# Side-chain choices for a minibinder against CcmA

Target, the bacterial cell shape determination protein CcmA: MSMFSKEVGSKPEVRSAAAPVESALSIIATGMRITGDVETSGVLKVDGEINGSITGARQVLLGRGATVRGNVTAADVVIGGHVEGSVAALDRLELQATATIAGDIETRSIIVLEGARINGRVKMTDVAAVRSEPLRIARA

Starting minibinder, 89 residues: SERRRVRRALRRLMREHGLPDYRVSVAPGTFDEGEVYNLFLNPPGGPTVPMEFYPDRPVRGRIVSMRGVSERERRALRRVLARLRREFQ

The predicted pose of the binder on its target:
Amino acid sequence: MSMFSKEVGSKPEVRSAAAPVESALSIIATGMRITGDVETSGVLKVDGEINGSITGARQVLLGRGATVRGNVTAADVVIGGHVEGSVAALDRLELQATATIAGDIETRSIIVLEGARINGRVKMTDVAAVRSEPLRIARA
Amino acid sequence: SERRRVRRALRRLMREHGLPDYRVSVAPGTFDEGEVYNLFLNPPGGPTVPMEFYPDRPVRGRIVSMRGVSERERRALRRVLARLRREFQ
């Protein structure tokens, strides 16, 4: 016990040794096939197949081989695979060169790498200041 | 390809109309049985401006939304679209 040598938990070993809850990572590996909805509050990396919707995630990463048949809702979404359904990326959407979206997109910000395809409509959302304020100091 | 020509023309027109710092990206696709080029005009630090270009339709395109864009830039963007339509008539 280093009560007498450090006043914090041991050694820089991190006073917050655990990652924040929102950064918890869940992985759907290549070859997995899920039928049903996936709800998480952290990061979801998908390299397999989901027949259902993804909700609640802070970040969704769909790898090159991923397929989602259903709707994807998260704050940040990065897509390298295929989505059949709508994508709602509340803060930011990135489509990598291998991405194909068959459905509608709603997001505040979108970056598209050459090669990506979008078969659907794109709607840009505003930043809504519901409570007080309009004021908006952007976070980068 | 026509997509590349549209993207190049759009970048040039943006510069000519006082919007040189916008980045332009393109995602082709299909919508309602027709071809569409989804164009994304991204200013530094500002909101994305989505534009659709229709290679196979009489009306060649439209700006989907200009929320959060200043009035001066809105006028420039409308002029850019008008010129783009004429170049690809």

The site runs from R108 to D126 of CcmA and is mostly strand, offering backbone hydrogen-bonding groups alongside hydrophobic I110, V112, I118, V122 and M124. Residues numbered above 100 are the target's, and the rest are the binder's unless I say otherwise.

All structures and binding effects here are computed, not measured. Each design is compared with the template, meaning the best sequence so far.

## 1. G29Y

G29, in the binder's first strand, only grazes target R117, I118 and N119. Versus the template, G29Y is predicted to bind far worse. No reliable pose emerges, so I can only infer that a ring doesn't fit this close to the target strand.

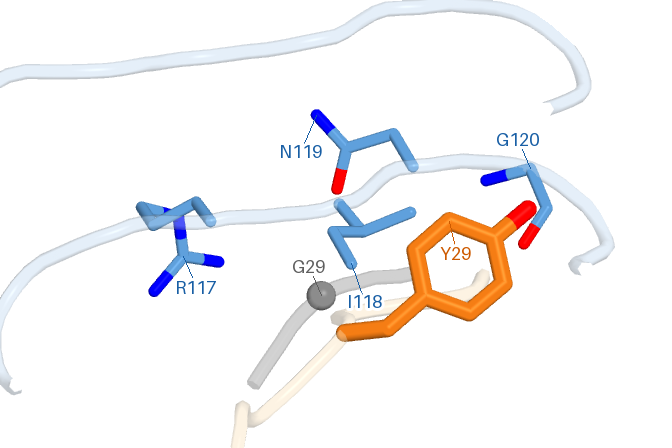
G29Y laid onto the template's pose near target R117 to G120, with the old side chain gray, the new one orange and target residues blue. Dashes in these pictures mark polar contacts in a single prediction; the text counts only contacts that most of the models share.

## 2. G29Q

The same glycine, lightly brushing target R117 to N119, becomes glutamine. Predicted binding strength is far lower than the template's, again without a dependable pose. Since a flexible polar chain fails as the ring does, the position may need glycine's small size or backbone freedom.

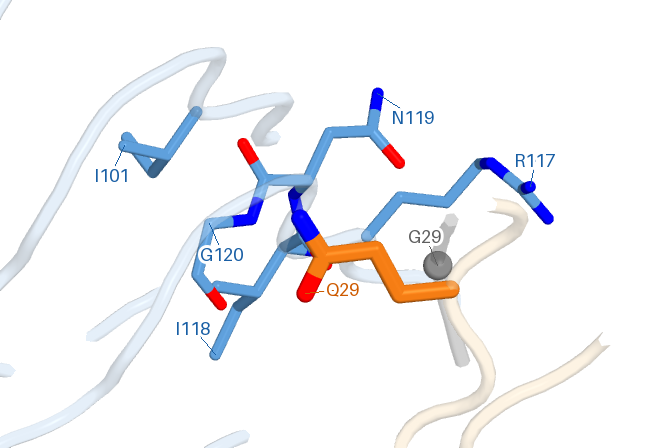
G29Q laid onto the template's pose, with target I101 and R117 to G120.

## 3. A27Y

A27, also in the first strand, rests against target I118. Applied to the template, A27Y strongly disfavors modelled binding. The binder can't be placed with confidence, perhaps because a space suited to a methyl group cannot take tyrosine.

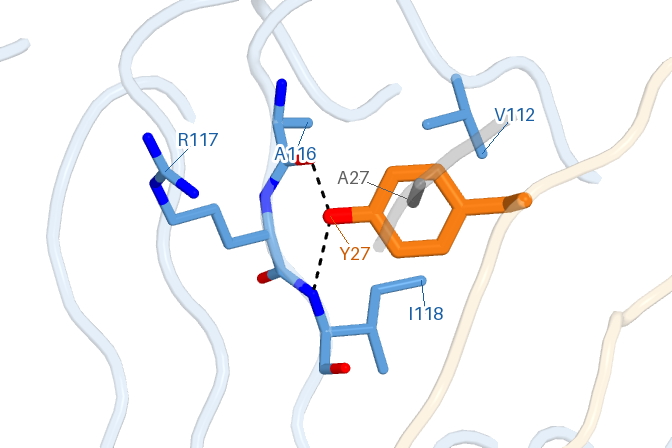
A27Y with target V112, A116, R117 and I118.

## 4. F40W

F40, in the second strand, nestles among target I110, V112, I118 and V122. Here's the takeaway for F40W: predicted binding deteriorates sharply. No convincing complex forms. Tryptophan is still aromatic and hydrophobic, so its size or shape is the likely problem.

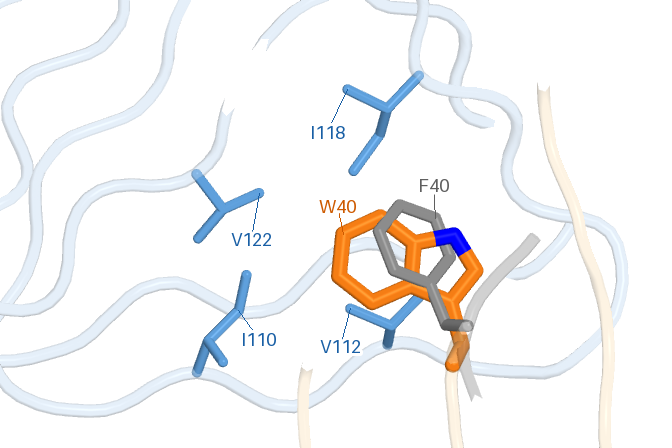
F40W with target I110, V112, I118 and V122.

## 5. P28Y

P28, in the first strand, hydrogen-bonds to target I118, backbone to backbone. With P28Y, the binder is expected to hold the target less firmly. Y28 keeps that bond and leans on target R117, and A27 gains contact with V112, but binder N38 loses its hydrogen bond and packing with I118. The added surface contact may come at the expense of how the strands sit together.

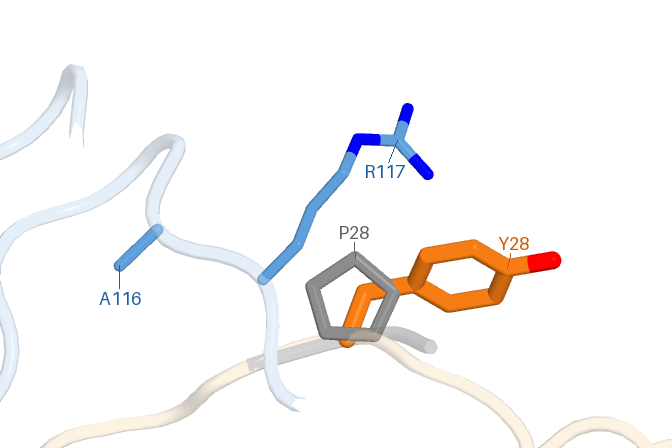
P28Y with target A116 and R117.

## 6. F40M

Methionine replaces the ring that contacts target I110, V112, I118 and V122. Versus the template, F40M is predicted to bind far worse. The pose shifts, putting M40 against the target's L25. Binder F31 leaves G120, T48 leaves M124, and R67 loses its salt bridge to D126. This suggests the phenyl ring helps position the whole binder.

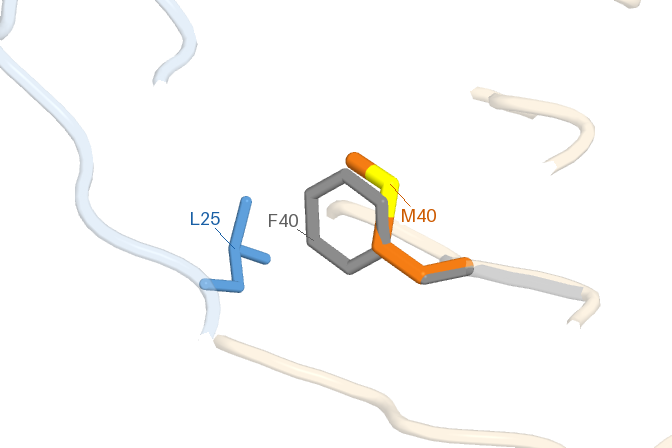
F40M with target L25, the old binder laid onto the new pose.

## 7. A27W

The alanine lying against target I118 becomes tryptophan. Computed binding strength is far below the template's. There is no trustworthy pose to inspect, but crowding would explain both this result and the one for tyrosine.

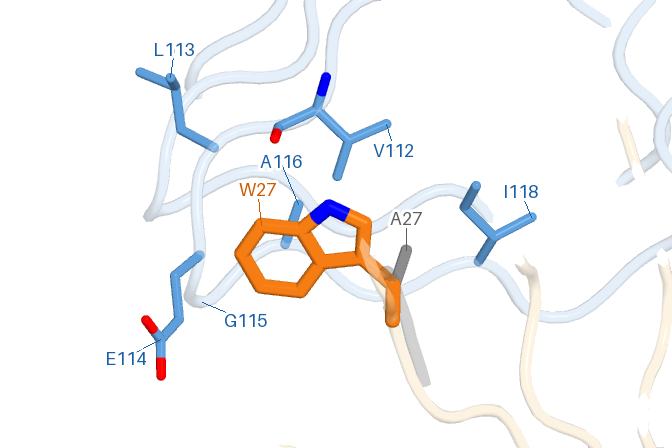
A27W laid onto the template's pose, with target V112 to A116 and I118.

## 8. V26W

V26, in the first strand, makes only glancing contact with target V112. Applied to the template, V26W is roughly binding-neutral in the prediction and isn't kept. W26 skims target L113 to A116. Binder A27 and S65 pick up A116 and M124, respectively, while S25 and T48 let go of V112 and M124. Position 26 probably tolerates bulk because it is peripheral.

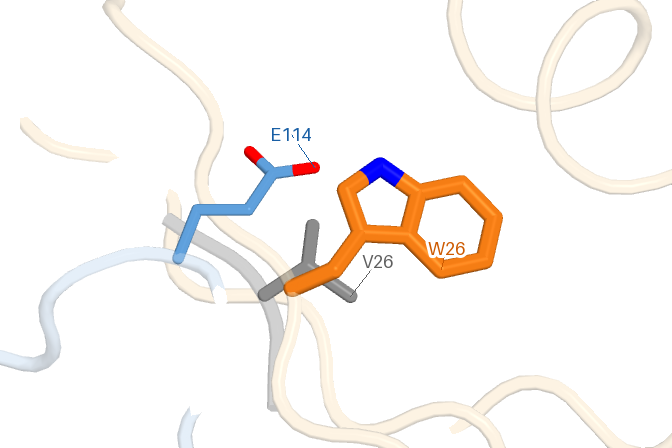
V26W with target E114.

## 9. A27R

Here the methyl group against target I118 gives way to a long, charged chain. The takeaway for A27R: predicted binding deteriorates badly, leaving no well-defined pose. Arginine, tyrosine and tryptophan differ chemically but are all large, which points to limited room.

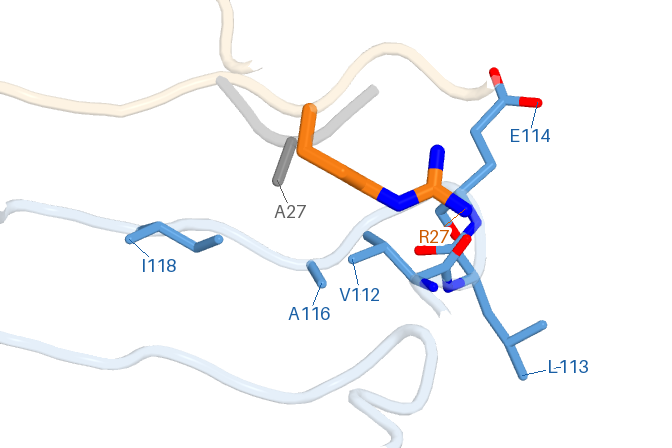
A27R laid onto the template's pose, with target V112, L113, E114, A116 and I118.

## 10. R7A

R7, in the first helix, forms a salt bridge with target E114. With R7A, the binder is predicted to hold the target more firmly, and this becomes the template. A7 has no persistent target contact, and N38 loses its hydrogen bond and packing with I118, so the contacts don't explain the gain. The bridge may be dispensable because binder R4 can also pair with E114.

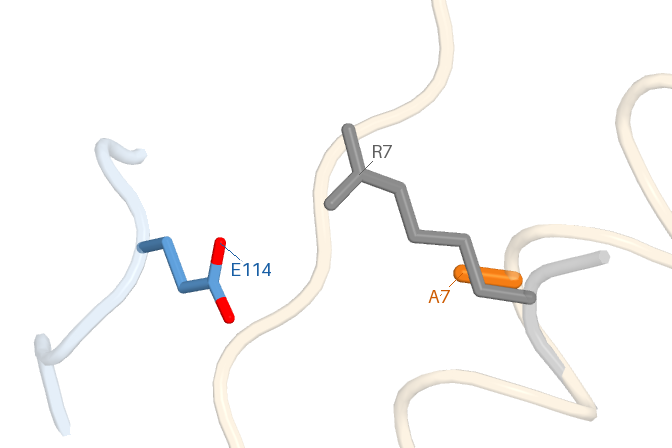
R7A with target E114.

## 11. P28R

On the R7A template, P28 still shares a backbone hydrogen bond with target I118. Versus that template, P28R binds worse in the model. R28 keeps the bond and adds a backbone bond to A116, but sits near the positive target R117. Repulsion may contribute, though tyrosine's result suggests that losing proline's rigidity also matters.

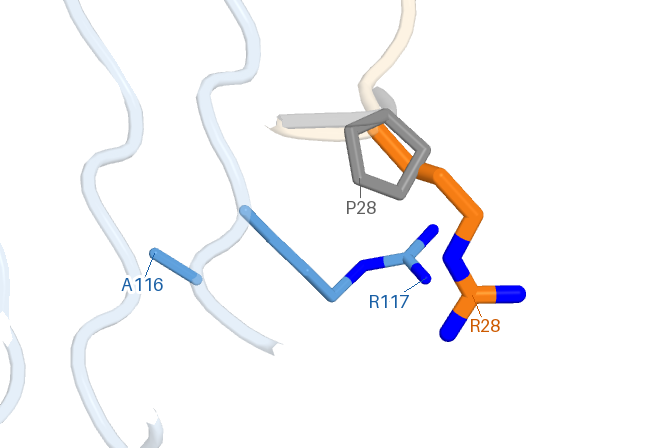
P28R with target A116 and R117.

## 12. R4H

R4, in the first helix, is salt-bridged to target E114. Predicted binding strength for R4H seems level with the template, so arginine stays. H4 hydrogen-bonds to E114 and rests against it, apparently a fair exchange for the charge pair.

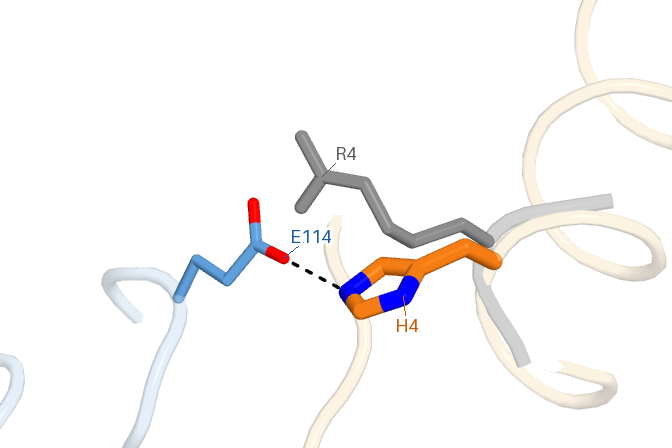
R4H with target E114.

## 13. N42Q

N42, in the second strand, hydrogen-bonds to the backbone of target I110. Applied to the template, N42Q is computed to be about binding-neutral and isn't carried forward. The longer amide loses that bond and merely brushes I111. Binder V26 gains a backbone hydrogen bond to E114 and R3 approaches like-charged R117, while the R4 salt bridge and the packing of S25 on V112 and T48 on M124 disappear. These outer contacts seem fairly negotiable.

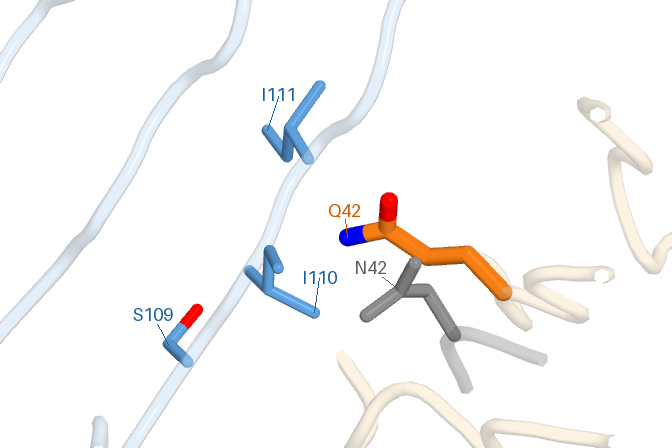
N42Q with target S109, I110 and I111.

## 14. P50W

P50, in the third strand, sits against target M124. The takeaway for P50W: modelled binding deteriorates severely. No credible pose remains. The indole may be too large, or proline may be needed to shape the strand, and this design can't separate the two.

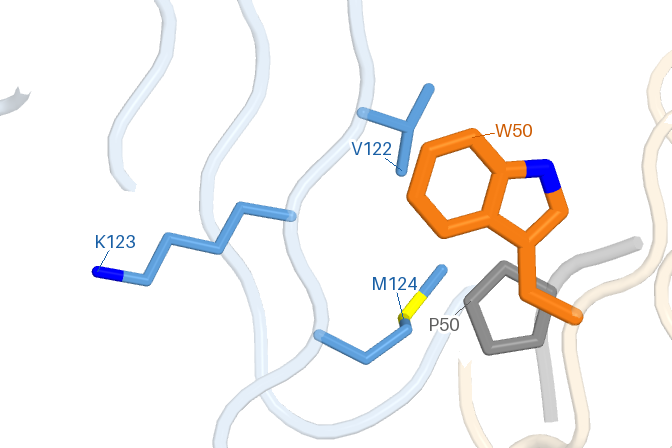
P50W with target V122, K123 and M124.

## 15. N38H

In the current template, N38 on the second strand hardly reaches target I118 and V122. With N38H, the binder is predicted to hold the target much more firmly, making R7A+N38H the template. H38 lies against I118 and hydrogen-bonds to the backbone of I118 and G120, while binder T30 gains a backbone bond with G120. The ring likely suits a spot where polar backbone borders a hydrophobic side chain.

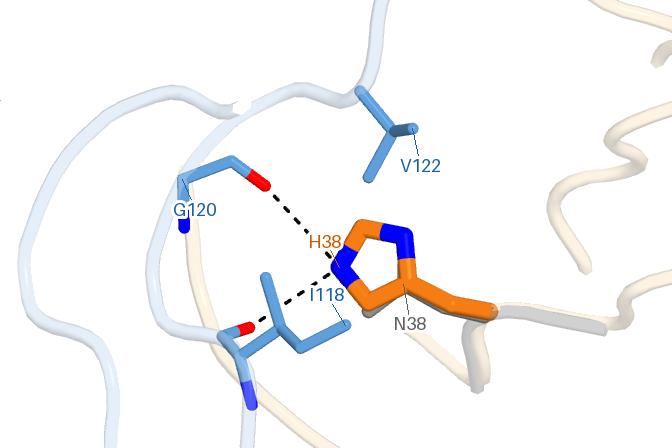
N38H with target I118, G120 and V122.

## 16. H38Q

Glutamine replaces the histidine that contacts target I118 and G120. Versus the template, H38Q is expected to bind worse. Q38 makes the same kinds of contact, but T30 loses hydrogen bonds to N119 and G120, and A27 leaves V112. New links from T30 to R117 and E33 to R121 apparently don't compensate. Histidine's rigid ring may support the neighboring strand pairing better than either amide does.

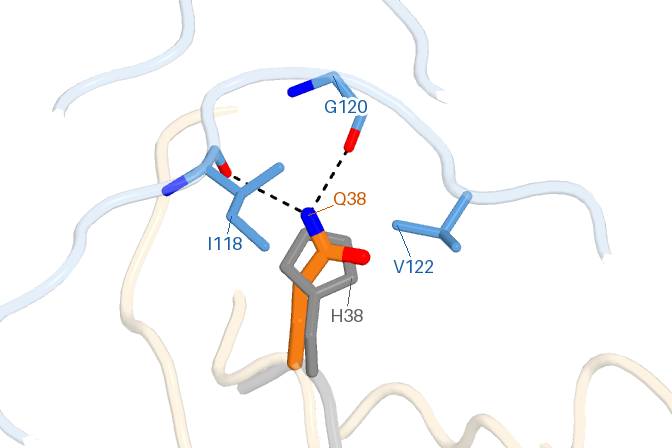
H38Q with target I118, G120 and V122.

## 17. F40M

This substitution returns on the R7A+N38H template, where F40 still touches target I110, V112, I118 and V122. Predicted binding strength is lower than the template's. M40 reaches only I110 and V112, binder S25 and A27 come off V112, and R4 loses E114. The drop is milder than in design 6, but methionine again seems unable to span the patch.

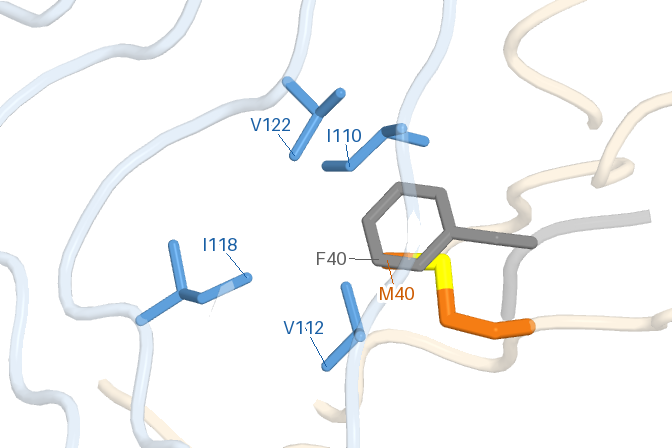
F40M with target I110, V112, I118 and V122.

## 18. F31N

F31, in the loop after the first strand, lies over target G120 and R121. Applied to the template, F31N favors predicted binding and is kept. N31 retains those contacts, T30 gains a backbone bond with I118, and E33 forms a salt bridge with R121, although T48 leaves M124. A smaller, polar residue probably lets the loop settle against this polar stretch.

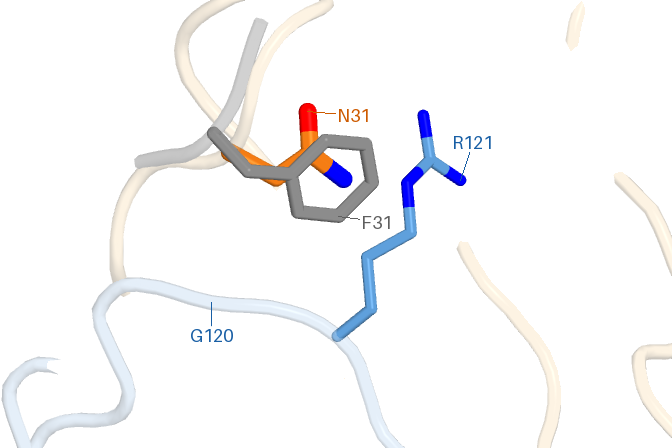
F31N with target G120 and R121.

## The best design and what CcmA wants

The best design is R7A+F31N+N38H, with a confidently modelled interface and far better predicted binding than the start.

Final sequence: SERRRVARALRRLMREHGLPDYRVSVAPGTNDEGEVYHLFLNPPGGPTVPMEFYPDRPVRGRIVSMRGVSERERRALRRVLARLRREFQ

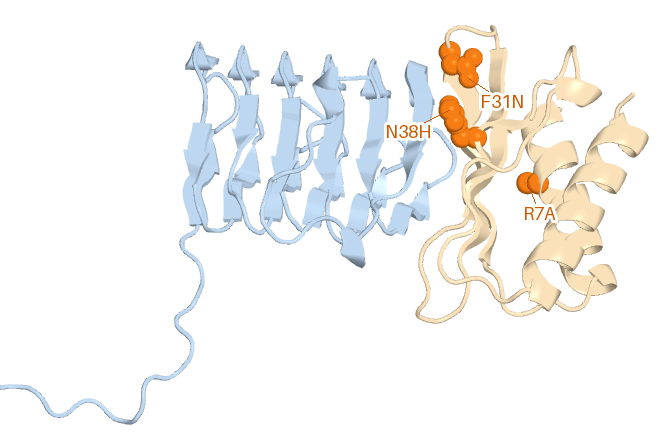
The whole final complex, with the target pale blue, the binder pale orange and side chains that differ from the start as orange spheres.

The predictions favor a binder that pairs with the target backbone from I118 to G120, here through P28 and T30, while covering the adjacent hydrophobic patch. Phenylalanine at 40 spans that patch and beats both tryptophan and methionine. Histidine at 38 combines packing with hydrogen bonds to the target backbone and beats both asparagine and glutamine.

Near target R121, the predictions prefer small, polar asparagine at 31, with neighboring D32 and E33 supplying salt bridges. At position 7 they prefer alanine to arginine, so a salt bridge isn't automatically worth keeping. Positions 4, 26 and 42 each tolerate the one substitution tried.

Close to the target strands, the predictions favor staying compact: alanine at 27, glycine at 29, and proline at 28 and 50. Avoid bulky replacements there, since every one tried lowers predicted binding.